# Designing a nanobody against a bacterial acyl carrier protein

The target, a bacterial acyl carrier protein: MNAKTPPPTDEELLQGIAEVARQHLDFDGELTMDTPLIEAMKLDSLRLLTLVVELEDRFLVCLEEGDEDGVETVGDLVAVLRSRLA

The starting nanobody (VHH): QVQLVESGGGLVQPGGRLRLSCAASGFTDDISLNQWYRQSPGTERELVAAISGRGGRKDYGDSVKGRFTISRDNAKTTVYLEMNSLKPEDTATYYCSASISGVKYWGRGTQVTVSS

Co-folded model of the target and the binder:
């Protein structure tokens, strides 16, 4: 259990992903849990590194190398973030 | 106030090399990400390299991979871009950036010109 701070909801995680993508990747579309990350955000490896690092900073988590493997949708990314917040 | 100052730009012949520096000051929090961008007149700014604050994870844009190397000093206040095998298409103003506590800061840029 977190130190008396409630964990972010899925909506809060989704919103944080959207804000990072807007600020750092110039993404201005809508995100849902089913949104395909690579296509929607035009991710190459450099843009993915940017996204990962800024999400780590925003949510105060550490993502291990390889956590992004098998992440296809925004919902997959939310699940990875949630697993690191626990 | 946070300041980023680029240096090391100049005129070089094709196939040459340059080392850009980006000195950062005026902050107390850790830098989460350093990046190098470039922009030629009439084009969109292109992200060319990044290095994370934690773990020193590096990556490069496809157009410069294998030719450019990003690095950072031990104090993590100066970021470098080593540019090798330079081509005329690398001609641009190069800008460094730093992300600190959710805010992105930019330098004023340094000109790199690759020409015969």
């Amino acid at each position: 259990m977190n130190a008396k701070t409630p964990p972010p909801t899925d909506e809060e995680l989704l919103q944080g992903i959207a804000e990072v993508a807007r600020q750092h990747l110039d993404f201005d579309g809508e995100l849902t849990m089913d949104t395909p990350l690579i296509e929607a955000m035009k991710l190459d490896s450099l843009r993915l590194l940017t996204l990962v690092v800024e999400l780590e900073d925003r949510f105060l988590v550490c993502l291990e190398e390889g956590d992004e493997d098998g992440v296809e949708t925004v919902g997959d990314l939310v699940a990875v973030l949630r697993s690191r917040l626990a | 106030q946070v300041q980023l100052v680029e240096s090391g730009g100049g005129l070089v012949q094709p196939g040459g090399r340059l080392r850009l520096s980006c000195a950062a000051s005026g902050f107390t929090d850790d830098i989460s990400l350093n990046q190098w961008y470039r922009q030629s007149p009439g084009t969109e700014r292109e992200l060319v390299a990044a290095i994370s604050g934690r773990g020193g994870r590096k990556d490069y844009g496809d157009s410069v991979k294998g030719r450019f190397t990003i690095s950072r000093d031990n104090a993590k206040t100066t970021v470098y871009l080593e540019m090798n095998s330079l081509k005329p298409e690398d001609t641009a103003t190069y800008y460094c950036s730093a992300s600190i506590s959710g805010v992105k800061y930019w330098g004023r840029g340094t000109q790199v010109t690759v020409s015969s």

The site is mostly helical. Target Leu46, Leu49, Thr50 and Val53 form a largely nonpolar patch, with acidic Glu54, Glu56 and Asp57 toward one end, Ser45 at the other and His24 alongside. The nanobody reaches it with all three CDR loops and part of its framework. Numbering is sequential along each chain and follows no antibody scheme.

Nothing here is measured: the structures are predictions, and each change in binding is a model's assessment of the predicted interface. Every variant is built on the running best and compared with it.

## Leu33Asn and Ser101Arg

Binder Leu33, in CDR1, rests against target Thr50, Val53 and Glu54. Ser101, in CDR3, has no lasting contact. The variant scores above the starting design and becomes the running best.

Asn33 stays against target Val53 and Glu54 and hydrogen-bonds to the Val53 backbone, while the backbone of Arg101 bonds to target Asp57. Binder Gln35 switches its hydrogen bond from Thr50 to Glu54, and Ser32 leaves Asp57. In the framework, Tyr37 bonds to the target His24 backbone and Arg45 forms a salt bridge with target Asp26. This richer polar network plausibly explains the gain, though neither substitution can be credited alone.

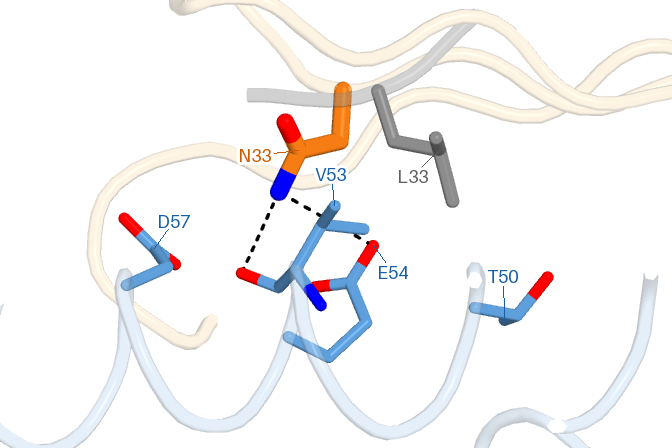
Leu33Asn beside target Thr50, Val53, Glu54 and Asp57, with the old side chain gray, the new one orange and target residues blue. Throughout, dashed lines are the polar contacts of just the one model drawn; some don't hold up in repeat predictions, and the text doesn't count them.

## Lys104Arg

Lys104, in CDR3, lies against target Gln23 and His24 and hydrogen-bonds to His24. With arginine here, predicted affinity is far lower.

The model cannot place this variant reliably. Both residues are positive, so the fit may depend on lysine's slimmer tip rather than on charge alone.

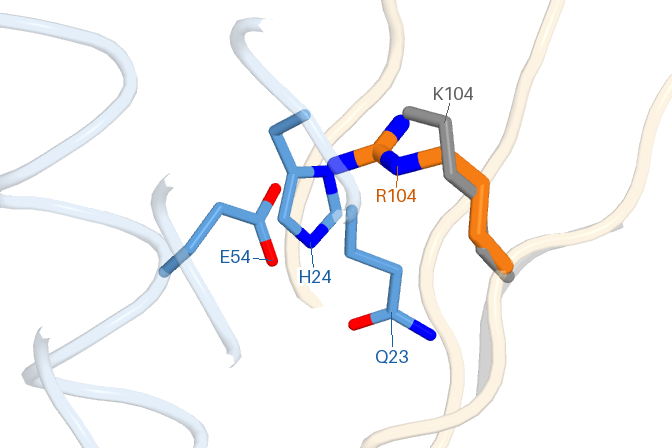
Lys104Arg, overlaid on the earlier design's pose, with target Gln23, His24 and Glu54.

## Ser52Gly, Arg101Lys and Lys104Arg

Ser52, in CDR2, touches target Val53. Arg101 has its backbone bond to target Asp57, and Lys104 sits at target Gln23 and His24. The combination underperforms badly in silico.

The nanobody shifts, forming salt bridges from Arg104 to target Glu54 and from Arg57 to target Glu68. Gly52 and Lys101 only graze their former partners, Asn33 loses its Val53 bond, and Gln35 loses its Glu54 bond. The new ion pairs apparently do not repay these losses, and Lys104Arg is already costly alone.

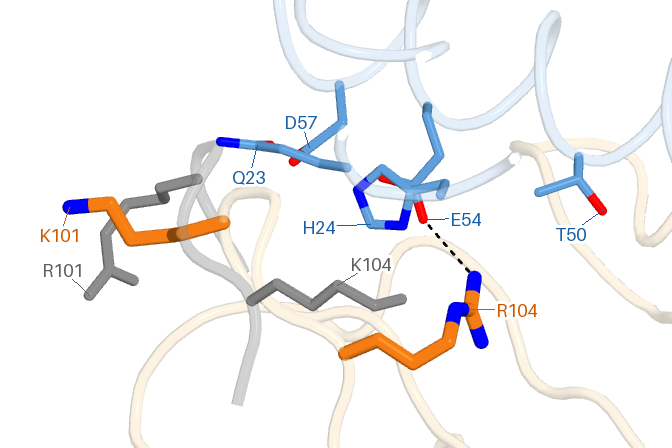
Lys104Arg and Arg101Lys near target Gln23, His24, Thr50, Glu54 and Asp57.

## Lys58Ala

Binder Lys58, in CDR2, just brushes target Leu49. Shortening it to alanine is expected to reduce affinity sharply.

Ala58 brushes Leu49 too, but the pose moves. Binder Ala50 reaches target Leu49 and Lys104 pairs with target Glu54, while Tyr37 and Arg45 lose their links to target His24 and Asp26. The local contact does not explain this; a large side chain may help support CDR2.

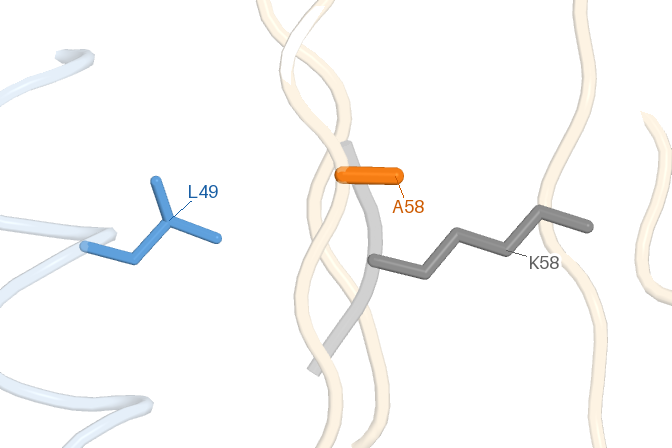
Lys58Ala beside target Leu49.

## Ser99Asn

Ser99, in CDR3, hydrogen-bonds to target Glu54. The asparagine variant scores far below the running best.

No dependable binding pose emerges. Asparagine can also donate a hydrogen bond, but its extra bulk may not fit where the small hydroxyl does.

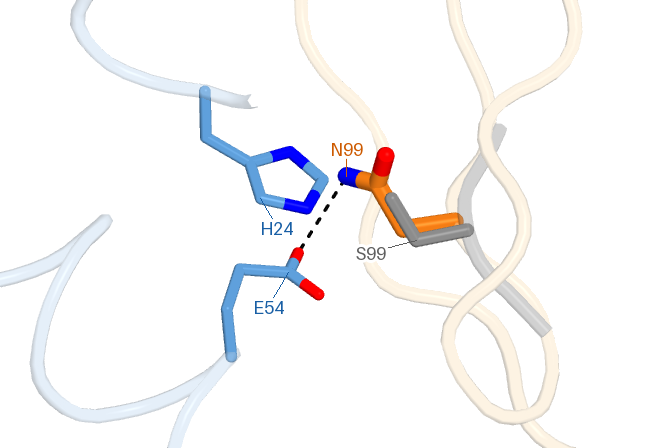
Ser99Asn with target His24 and Glu54.

## Arg54Ala

Binder Arg54, in CDR2, makes only glancing contact with target Cys62. Predicted binding is greatly reduced by the substitution.

Ala54 has no persistent partner, and so small a contact change does not account for the drop. One possibility is that arginine offers longer-range attraction to this acidic target.

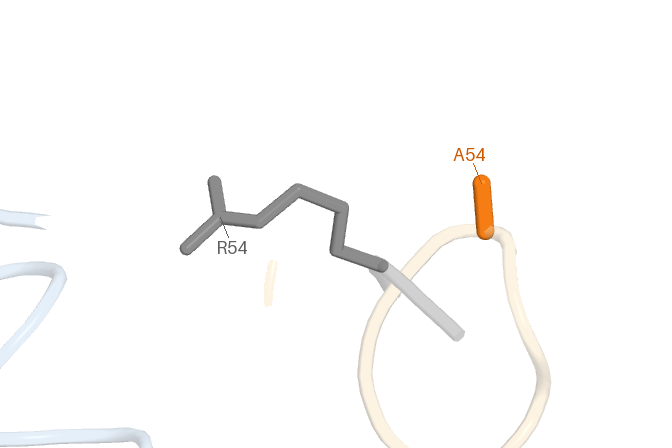
Arg54Ala, with the old binder overlaid on the new pose and no target residue near enough to draw.

## Asn33Gly and Gly102Ala

Asn33 contacts target Val53 and Glu54 and bonds to the Val53 backbone. Gly102, in CDR3, bonds through its own backbone to target Asp57. Together, the substitutions give much lower predicted affinity.

The model finds no convincing arrangement of the complex. Removing the Asn33 amide is a plausible cause, but this pair cannot separate the two effects.

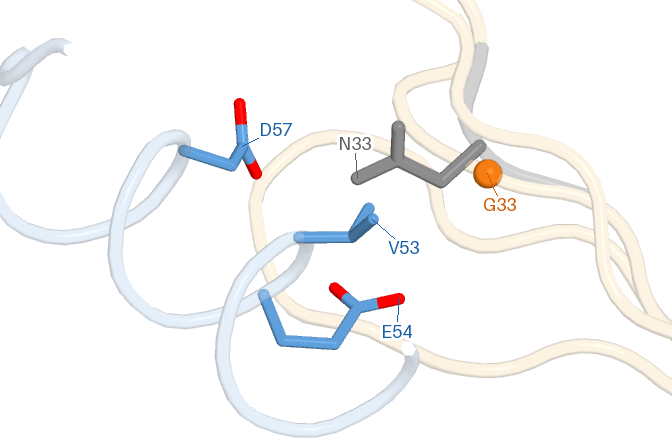
Asn33Gly near target Val53, Glu54 and Asp57.

## Ser32Pro, Ala50Phe and Gly102Glu

Ser32, in CDR1, now has no regular partner. Ala50, in CDR2, scarcely reaches target Leu46 and Thr50, and Gly102 has its backbone bond to target Asp57. This variant outperforms the running best in silico and replaces it.

Phe50 spreads across target Leu49, Thr50 and Val53. Pro32 remains out of contact, the Glu102 backbone bonds to target Gln23, and Arg101 settles against target Leu60. Asn33 leaves Val53 and now hydrogen-bonds to Glu54. Burying nonpolar surface under an aromatic ring is an appealing explanation, though the three changes arrive together.

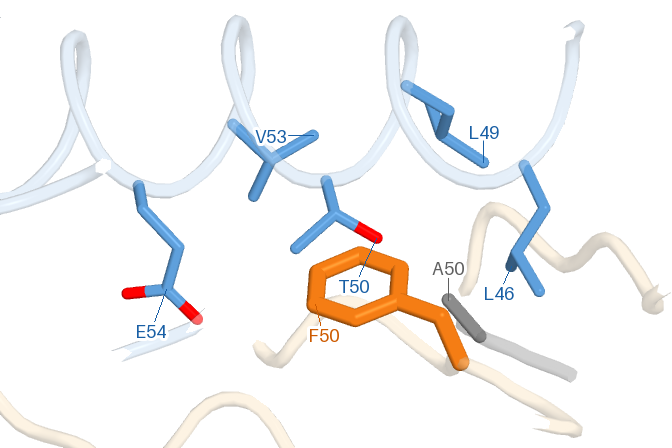
Ala50Phe among target Leu46, Leu49, Thr50, Val53 and Glu54.

## Asn33His

Asn33 lies against target Glu54 and hydrogen-bonds to it. With histidine, the design scores well below the running best.

His33 touches target Val53, Glu54 and Asp57 but lacks the hydrogen bond. Binder Asp59 gains a bond to the target Leu46 backbone. Broader contact seems a poor trade for a well-placed amide.

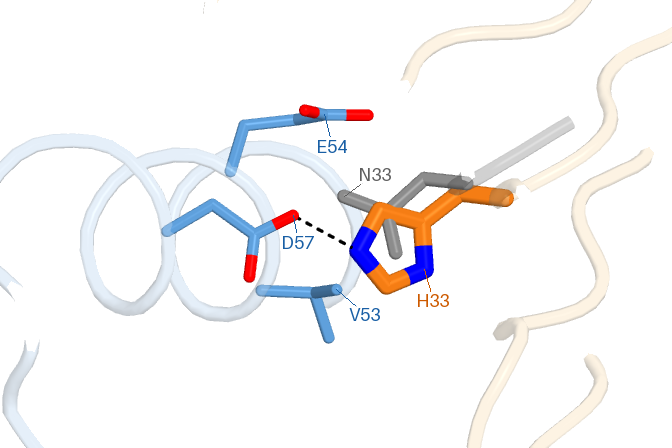
Asn33His beside target Val53, Glu54 and Asp57.

## Asn33Arg and Arg57Tyr

Asn33 bonds to target Glu54, and binder Arg57, in CDR2, leans on target Leu49. The pair is expected to reduce affinity greatly.

The predicted placement is unreliable. Arginine may be too long for position 33 despite the acidic surroundings, and tyrosine removes a positive charge near target Glu56. Either could contribute.

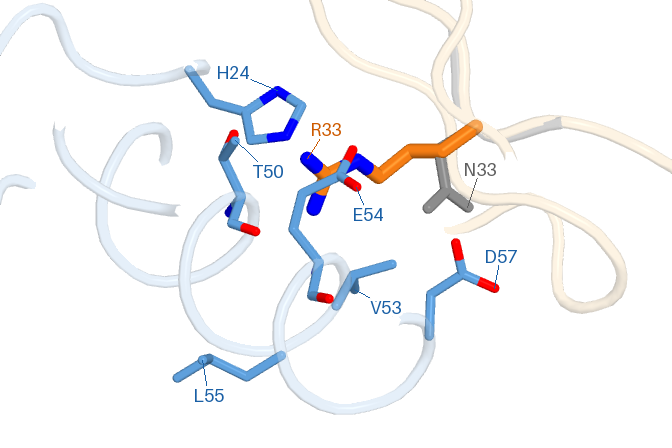
Asn33Arg, overlaid on the earlier design's pose, with target His24, Thr50, Val53, Glu54, Leu55 and Asp57.

## Lys58Trp

Binder Lys58 still makes only marginal contact with target Leu49. Predicted binding is improved with tryptophan, and this variant becomes the running best.

Trp58 is just as marginal, and binder Ser52 eases away from target Val53, so the contacts offer no explanation. The order of alanine, lysine and tryptophan would fit an indirect benefit from bulk, perhaps in shaping CDR2.

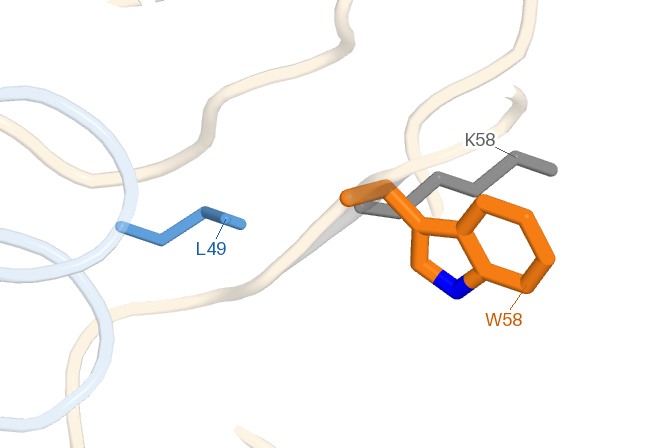
Lys58Trp beside target Leu49.

## Asn33Gly

The hydrogen bond from Asn33 to target Glu54 is still in place. Glycine, this time on its own, gives far lower predicted affinity.

Gly33 loses touch with the target, while binder Glu102 picks up contact with target Arg58. Since leucine is replaced early and histidine also fares poorly, the useful feature is probably a compact hydrogen-bonding group rather than size alone.

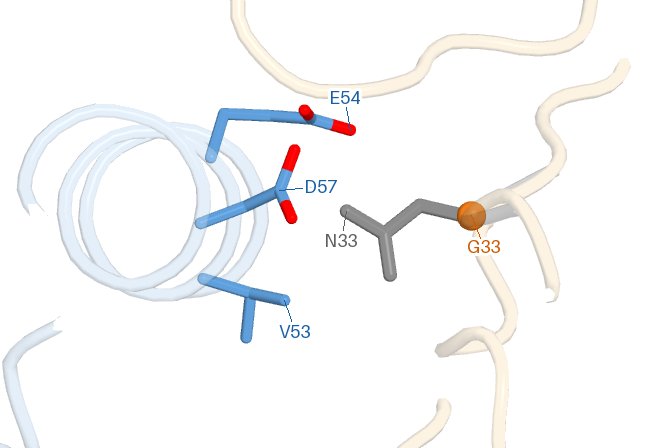
Asn33Gly with target Val53, Glu54 and Asp57.

## Lys104Asp

Lys104 continues to lie along target Gln23 and His24, bonding to the latter. Reversing its charge makes the variant underperform by a wide margin in silico.

Asp104 hardly reaches either residue, and binder Arg101 loses target Asp57 and Leu60. New hydrogen bonds, from Asn33 to target Asp57 and from Tyr37 to target His24, do not compensate. Taken with the arginine result, this suggests that lysine's reach, charge and shape matter together.

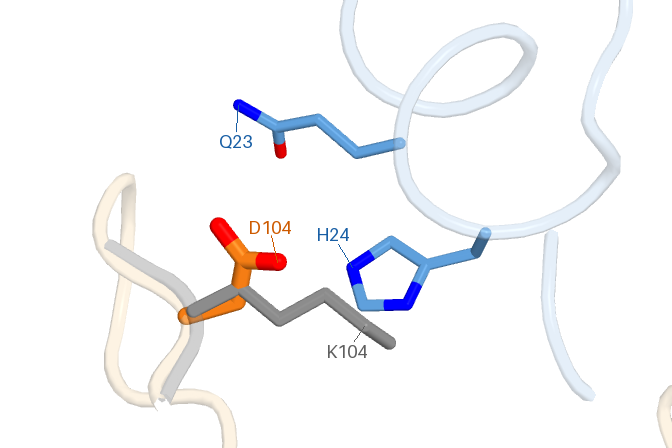
Lys104Asp near target Gln23 and His24.

## Asn33Arg, Ser52Gly and Ser99Ile

Asn33 and Ser99 both hydrogen-bond to target Glu54, while Ser52 now only skims target Val53. The variant scores far below the running best.

The model settles on no trustworthy complex. Isoleucine cannot replace the serine's hydrogen bond, and arginine may crowd the same area, so disruption around Glu54 is a likely cause.

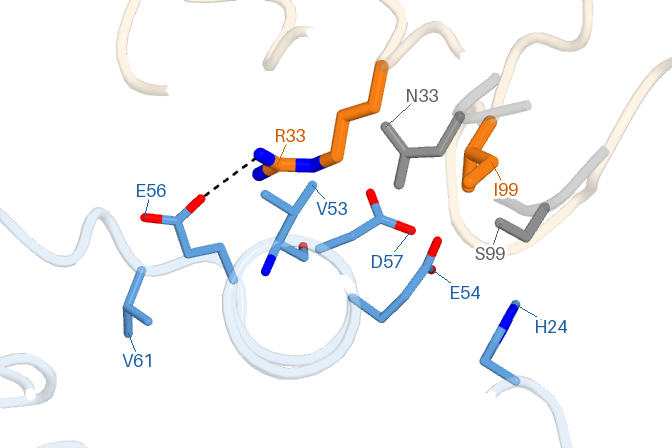
Asn33Arg and Ser99Ile with target His24, Val53, Glu54, Glu56, Asp57 and Val61.

## Glu102Gly

Binder Glu102 bonds to target Gln23 through its backbone. Returning it to glycine leaves predicted binding essentially unchanged, and the running best keeps glutamate.

Gly102 makes the same bond, which needs no side chain. The earlier three-part gain therefore more likely comes from Phe50, Pro32 or both.

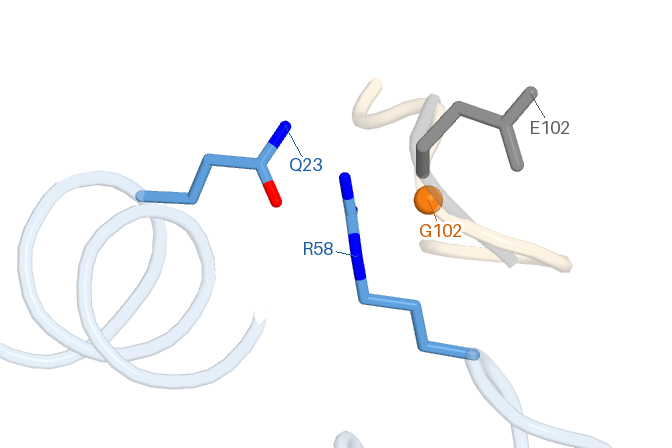
Glu102Gly near target Gln23 and Arg58.

## Asn33Glu, Phe50Tyr and Lys104Gln

Asn33 bonds to target Glu54, Phe50 covers target Leu49, Thr50, Val53 and Glu54, and Lys104 holds target Gln23 and His24. Predicted affinity is much lower with all three changed.

No reliable pose is found. Glu33 could repel target Glu54, Tyr50 brings a hydroxyl to a largely nonpolar patch, and Gln104 lacks lysine's charge. Their shares of the loss are unknown.

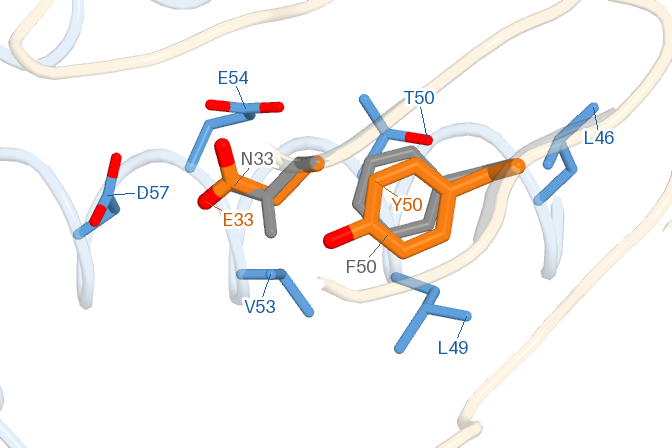
Phe50Tyr and Asn33Glu, overlaid on the earlier design's pose, with target Leu46, Leu49, Thr50, Val53, Glu54 and Asp57.

## Asp59Arg and Glu102Thr

Asp59, in CDR2, hydrogen-bonds to target Ser45 and touches Leu46. Glu102 has its backbone bond to target Gln23. This variant scores below the running best.

Arg59 lies against target Leu46 and Leu49 without bonding to Ser45, and binder Lys65 loses its Ser45 bond too. Thr102 keeps the Gln23 bond and touches target Arg58. Because position 102 tolerates glycine, the losses at Ser45 are the likelier cause.

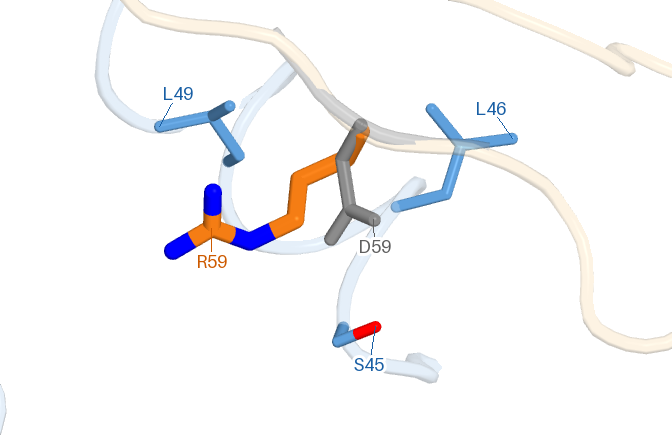
Asp59Arg beside target Ser45, Leu46 and Leu49.

## What this target wants from a binder

The best design overall carries Ser32Pro, Leu33Asn, Ala50Phe, Lys58Trp, Ser101Arg and Gly102Glu. It scores far above the start, and the model is confident in its interface.

Its sequence: QVQLVESGGGLVQPGGRLRLSCAASGFTDDIPNNQWYRQSPGTERELVAFISGRGGRWDYGDSVKGRFTISRDNAKTTVYLEMNSLKPEDTATYYCSASIREVKYWGRGTQVTVSS

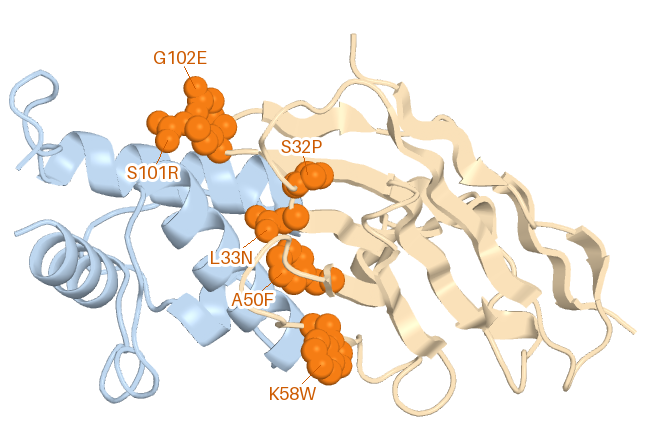
The final complex, with the target pale blue, the binder pale orange and side chains that differ from the start as orange spheres.

The predictions favor a nonpolar center ringed by well-fitted polar contacts. Binder Phe50 and Leu47 cover the patch formed by target Leu46, Leu49, Thr50 and Val53. Next to it, target Glu54 takes hydrogen bonds from binder Asn33, Gln35 and Ser99, with a compact amide preferred at 33 and a small hydroxyl at 99.

On one flank, the predictions favor lysine at 104 against target Gln23 and His24, accompanied by Tyr37 at His24 and Arg45 at target Asp26. Elsewhere, binder Asp59 and Lys65 hold target Ser45, Arg57 pairs with target Glu56, and Arg101 meets target Asp57 and Leu60. Position 102 works through its backbone and appears permissive. Binder Asp62 sits near the like-charged target Asp44, an untested possible weakness.

The predictions argue against enlarging or removing the side chain at 33, enlarging Ser99, replacing Lys104 even with arginine, and giving up the bonds to target Ser45. They also favor keeping binder Arg54 and a large residue at 58, although both make very little contact with the target.